Student: An arginine sits beside a largely nonpolar stretch of sheet on this target, the folate pathway enzyme GTP cyclohydrolase I from Pseudomonadota. How does our minibinder meet that site?

The target sequence is MTPYDSTTPEKDSSIASQLEPVEHRPSREDAEKAVELLLRWAGDDPSREGLVDTPARVVRAYEEFFSGYQEDPEDMLARTFEEVEGYDDMVMLRGIDLQSHCEHHMVPILGQAHIAYLPDRRVVGISKLARVLDSFGRRLQTQETMTAQVANAIQNALKPKGVAILV

The starting binder is VRNIKVVFFKKLSEEEQEKYFDKLMKLRKRYKELAEKGEVDEELELRSIFLTEMMLNFPIKNKKLRRRIKKAAREFFEEIRKAREEANQ

Modelled complex:
């Protein structure tokens, strides 16, 4: 049996750490049992025809809803961006669909977001801005947290003169 | 009134600040021209709002420029309000 070395600091491989599932992630079966328990708590019968498959459906939906935890949005901006010298105009993308879930009650957040930055030397394809927002949105969120995360990702990847986000 | 988050990471020279102010005034002029024709250009409006908010958040030490920006911002937001009301009639 190999002893666990709890005194070793985390390795500096932060990218791998960001892409890993959370520690102690339960099995799918356990996640489904938790949904079943919530159905009984709500006062319904999980074995009835309309609900017998609901735990599996919810867990599959949550995999999609929260798949952003497995992604690194900053990396999306770094891998495909182009350097453009002398770019002075504001880059803006408006009307980005926002689909997220509130961290307080896990209920949907639906709306639109708009992103603008003043480039210094680097720009990125406009579709990447939408992908970054979408990735942060596929997590449990608040509006304030998500806007800060998107702004920071753009800052770190593009180092712009400024960033503005409207949600 | 809107929840716009503005973040700045680089210090701008006074020359750059004046250049962006000039761009803002040009965008505002174009917006007003279209609004007088009964046209509300949503992209131009939003671009102008973002630049206005960015200018309001610049760490501008020049008091005269700072006052000009605040005045321009108040006037512009009033112009937006009026244009939106007229478009709804």
């Amino acid at each position: 049996m190999t002893p666990y070395d709890s005194t070793t600091p985390e390795k500096d491989s932060s990218i791998a750490s960001q892409l890993e599932p959370v520690e102690h992630r339960p099995s799918r079966e356990d996640a489904e049992k938790a949904v079943e328990l919530l159905l009984r708590w709500a006062g319904d019968d999980p074995s009835r025809e309309g609900l017998v498959d609901t735990p599996a459906r919810v867990v599959r939906a949550y995999e999609e809803f929260f798949s952003g935890y497995q992604e690194d949005p900053e990396d999306m901006l770094a891998r495909t961006f182009e350097e453009v010298e002398g770019y002075d105009d504001m880059v803006m993308l408006r009307g980005i669909d926002l689909q997220s879930h509130c961290e307080h009650h896990m209920v949907p957040i639906l709306g639109q977001a708009h992103i603008a930055y003043l480039p210094d030397r680097r720009v990125v394809g406009i579709s990447k801005l939408a992908r970054v927002l979408d990735s942060f949105g596929r997590r449990l969120q608040t509006q304030e947290t998500m806007t800060a995360q998107v702004a920071n990702a753009i800052q770190n990847a593009l180092k712009p003169k400024g960033v503005a986000i409207l949600v | 009134v809107r929840n716009i988050k503005v973040v700045f990471f680089k210090k701008l020279s006074e020359e750059e600040q004046e250049k962006y102010f000039d761009k803002l005034m040009k965008l505002r002029k174009r917006y007003k021209e279209l609004a007088e024709k009964g046209e509300v250009d949503e992209e131009l409006e939003l671009r102008s709002i973002f630049l206005t908010e960015m200018m309001l958040n610049f760490p501008i030490k020049n008091k005269k420029l700072r006052r000009r920006i605040k005045k321009a911002a108040r006037e512009f937001f009033e112009e937006i309000r009026k244009a939106r009301e007229e478009a709804n009639q």

Tutor: The binder's E42 and E43 flank that arginine, target R94. Their helix, the binder's second, covers the sheet, while its first strand pairs with target V163 and I165. Every structure and outcome here comes from computer prediction, with nothing measured in a lab.

Student: What does M54→F do in that second helix?

Tutor: It is predicted to stabilize the complex. The ring keeps methionine's contacts with target M90, A116, L118, V163 and A164 and adds Y117 and G162, probably covering this nonpolar patch more fully. This becomes the best design so far.

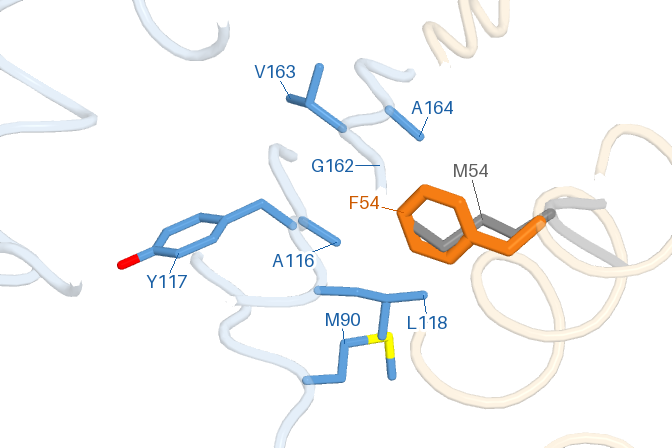
M54→F near target M90, A116 and L118, with the old side chain gray, the new one orange and target residues blue. Dashes in these pictures mark polar contacts in a single prediction; some don't hold up in repeat predictions, and the text doesn't count them.

Student: And adding K5→H and V7→Q on the first strand?

Tutor: The pair is predicted to stabilize the complex, and both carry forward. Backbone hydrogen bonds to target I165 and V163 persist, and H5 now touches T147. That may help, though neither substitution is tested alone.

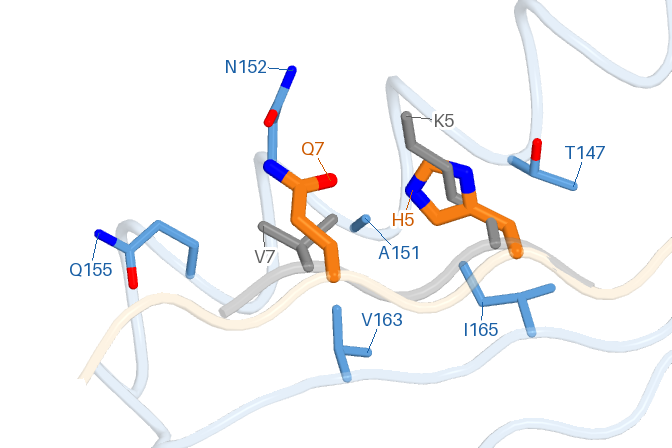
K5→H and V7→Q beside target T147, V163 and I165.

Student: What about K10→V, E42→Q and F50→Y?

Tutor: A large destabilization is predicted against the best design so far. V10 loses the salt bridge to target D120, and Q42 trades its salt bridge with R94 for a hydrogen bond. Y50 hydrogen-bonds to the H114 backbone but leaves I115 and I165. Any of these could contribute.

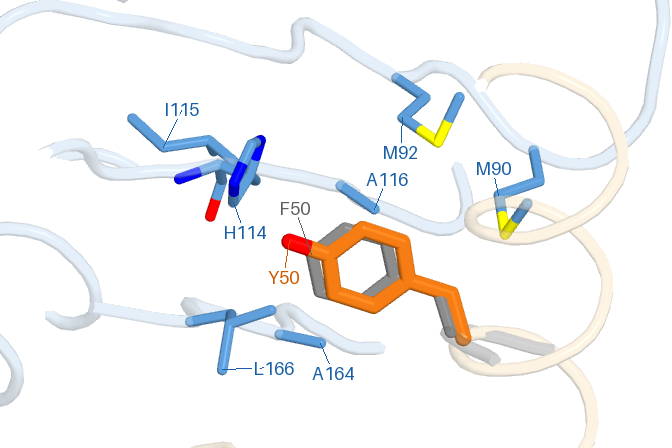
F50→Y among target M90, M92, H114 and A116.

Student: Suppose E42→Q comes with E43→D instead?

Tutor: Predicted stability is essentially unchanged, so neither is kept. Q42 only grazes target R94, while D43 gives up M92 but retains the salt bridge. One acid there may be enough.

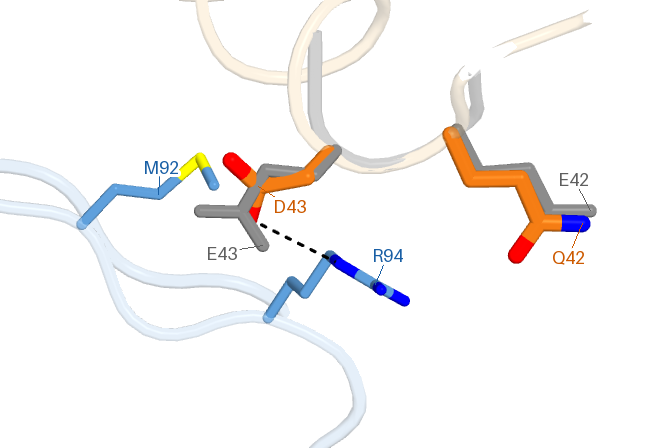
E42→Q and E43→D near target M92 and R94.

Student: How do F9→W, in the loop after the strand, and F50→N fare?

Tutor: They are predicted to destabilize the complex severely. F9 lay against target Q155 and P160, and F50 against the sheet, but this candidate has no reliable placement to compare. Small, polar asparagine plausibly suits that greasy surface poorly, though tryptophan may share responsibility.

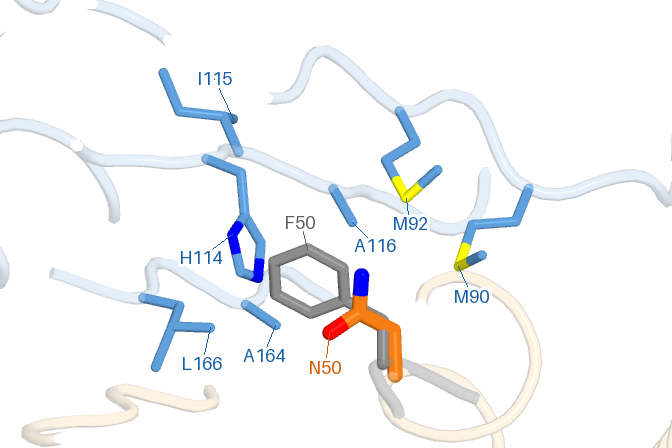
F50→N with target M90, M92, A116 and L166.

Student: What happens with I4→W alone, on the first strand?

Tutor: The prediction is a less stable complex. Tryptophan touches target L166 as isoleucine did, but binder F50 loses L166 and E43 loses M92. The bulk may crowd the neighboring helix.

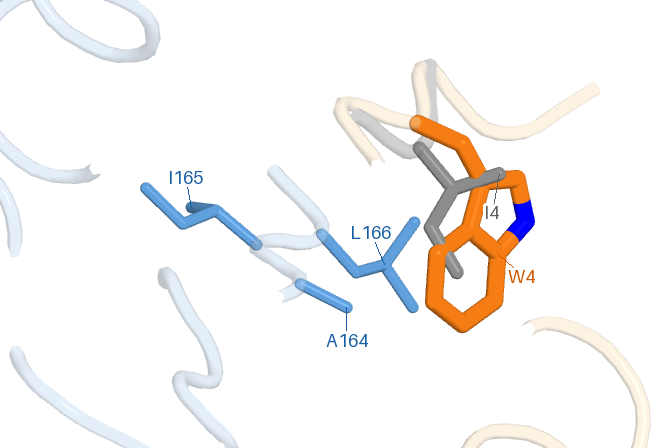
I4→W beside target A164, I165 and L166.

Student: And I4→F with E42→I and F50→W?

Tutor: This candidate is predicted to be far less stable. F4 still meets target L166, I42 cannot salt-bridge to R94, and W50 keeps most of phenylalanine's partners except I115. The larger rings may fit awkwardly, but the contacts don't single out a cause.

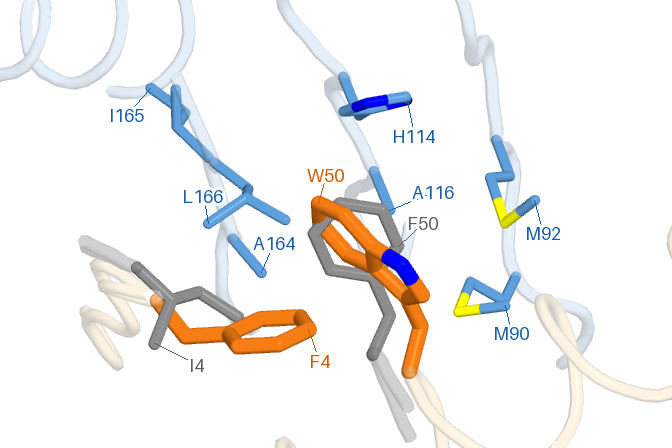
I4→F and F50→W around target M92, A116 and L166.

Student: What of R2→Q, near the binder's tip, with F9→M and F50→M?

Tutor: Together they are predicted to destabilize the complex. Q2 settles against target L166, but M9 leaves P160, G162 and V163, and M50 leaves M92, H114, I115 and I165. A flexible chain seems to cover less sheet than the ring.

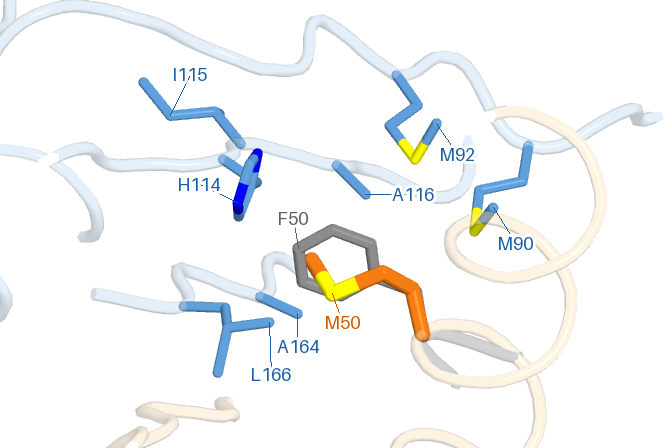
F50→M facing target M90, M92, H114 and A116.

Student: How about I4→K and E42→W?

Tutor: Predicted stability falls sharply. No trustworthy arrangement emerges, so I can only infer why: a charge replaces the nonpolar partner of target L166, and a bulky ring replaces an acid beside R94.

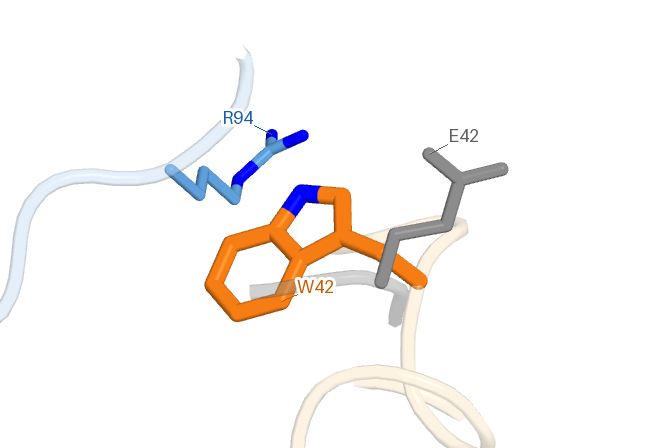
E42→W near target R94, with the variant laid onto the earlier design's pose.

Student: What does F54→L do?

Tutor: It is predicted to destabilize the complex. Leucine retains target L118, G162 and A164 but loses M90, A116 and V163. It is nonpolar, yet apparently too short to span the patch.

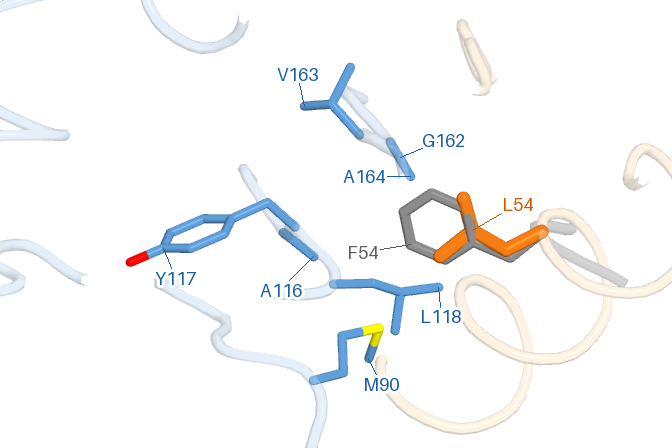
F54→L among target M90, A116, L118 and A164.

Student: And F54→Y?

Tutor: Here the predicted destabilization is large. Of phenylalanine's partners, only target L118 and G162 remain. Burying a hydroxyl without a hydrogen-bond partner is costly, which may push the ring out of place.

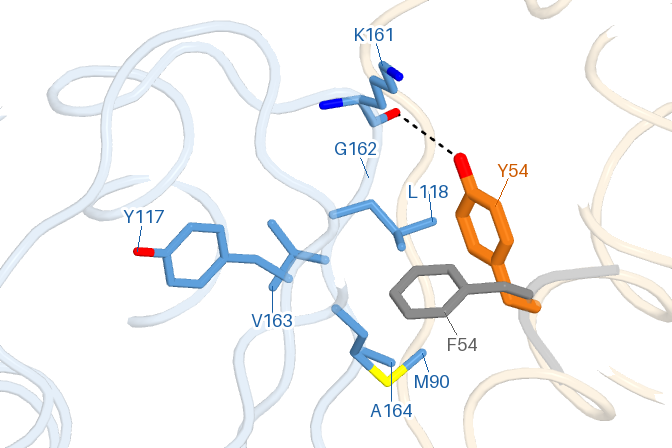
F54→Y near target M90, L118 and G162.

Student: What about the loop substitutions F9→E and L12→E?

Tutor: The complex is predicted to lose stability. E12 still touches target K161, and E9 keeps its backbone bond there, but the ring's contacts with Q155, P160, G162 and V163 vanish. Binder K10 also loses backbone bonds, suggesting a shifted loop.

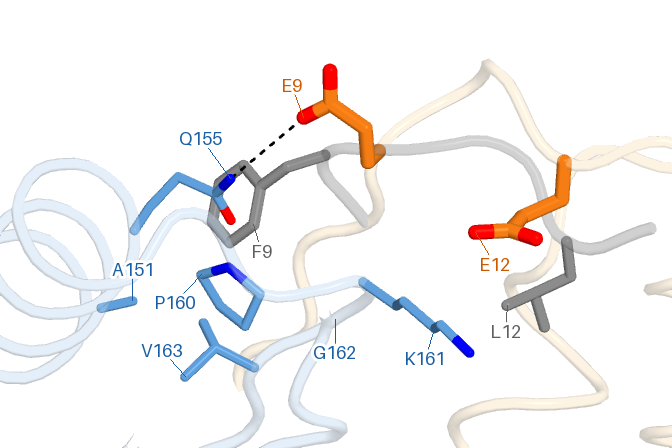
F9→E and L12→E near target Q155, P160 and K161.

Student: And F9→E with N3→S and K23→H?

Tutor: That combination is predicted to destabilize the complex. S3 preserves the backbone bond to target V167, and E9 touches only Q155. H23, in the first helix, drops the salt bridge to D89, which may add to the cost.

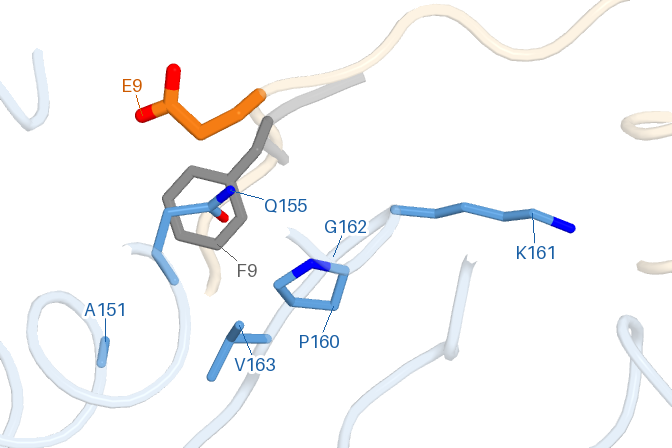
F9→E beside target Q155, P160 and V163.

Student: What about F9→E with F8→V and I80→K?

Tutor: These are predicted to stabilize the complex, and all three enter the best design so far. V8 leaves target L118, E9 touches only Q155, and K80, in the third helix, stays off the interface like I80. Binder Y20 gains contact with K161. Q7 bonds to N152, but it also did in both previous candidates. The contacts don't explain the gain, and no single substitution can claim it.

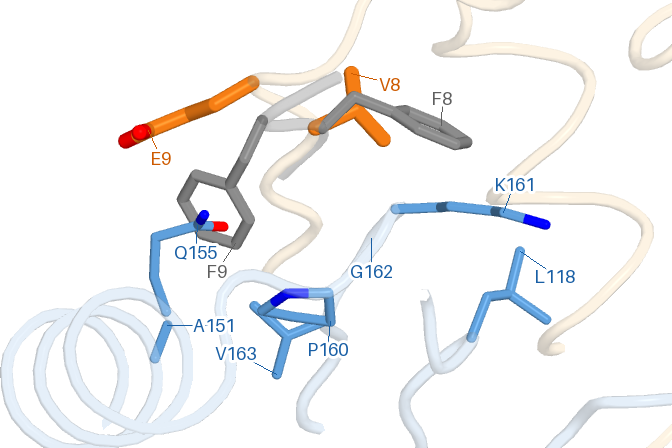
F8→V and F9→E near target L118, Q155 and K161.

Student: Building on that, how do Y20→A, E43→I and L46→V fare?

Tutor: Destabilization is predicted. A20 touches target Y87 but gives up L118 and a hydrogen bond to K161. I43 loses the salt bridge to R94, and the shorter V46 no longer reaches that arginine. The cost may be shared.

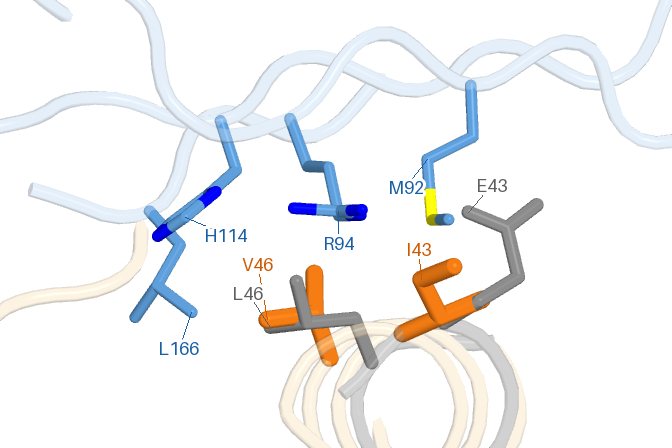
E43→I and L46→V near target M92, R94 and H114.

Student: And E16→Y, L46→M and F50→E?

Tutor: They are predicted to destabilize the complex greatly, with no dependable binding geometry. E16 had a salt bridge to target K161, and L46 and F50 covered M92 and H114. Placing an acid on the nonpolar sheet is a likely problem, though not an isolated one.

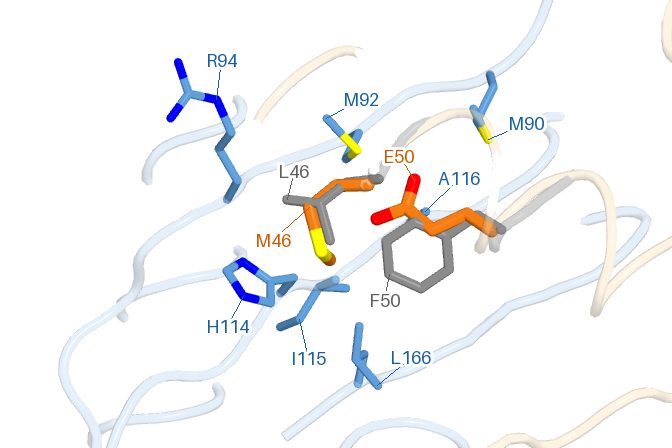
L46→M and F50→E near target M90, M92 and H114, with the variant laid onto the earlier design's pose.

Student: Which design comes out best overall?

Tutor: The one carrying M54→F, K5→H, V7→Q, F8→V, F9→E and I80→K. Its complex is predicted to be far more stable than the starting one, with a confidently modelled interface.

Its sequence is VRNIHVQVEKKLSEEEQEKYFDKLMKLRKRYKELAEKGEVDEELELRSIFLTEFMLNFPIKNKKLRRRIKKAAREFFEEKRKAREEANQ

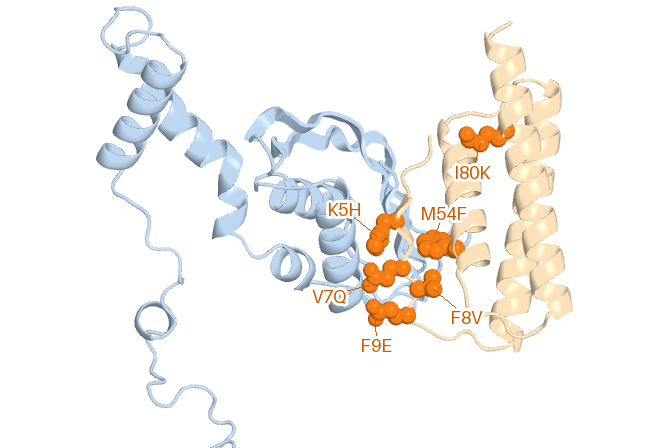
The final complex, with the target pale blue, the binder pale orange and side chains that differ from the start as orange spheres.

Student: So what does this target want from a binder?

Tutor: The predictions favor phenylalanines at binder positions 50 and 54, covering the sheet around target M90, A116 and A164. At 54, phenylalanine beats methionine, leucine and tyrosine. Every candidate replacing F50 fares worse, though each has other substitutions too.

They also favor a strand whose backbone pairs with target V163 and I165, with isoleucine at 4 against L166 and the polar H5 and Q7 reaching T147 and N152. Position 9 can do without a ring in some settings.

Around the rim, the favored design keeps an acid at 42 or 43 for target R94, lysines at 10 and 23 for D120 and D89, E16 and Y20 for K161, and L46 over M92, although the evidence comes from combined substitutions. The things to avoid are extra bulk at 4, a shorter side chain at 54, and polar or charged groups at 50 or 54.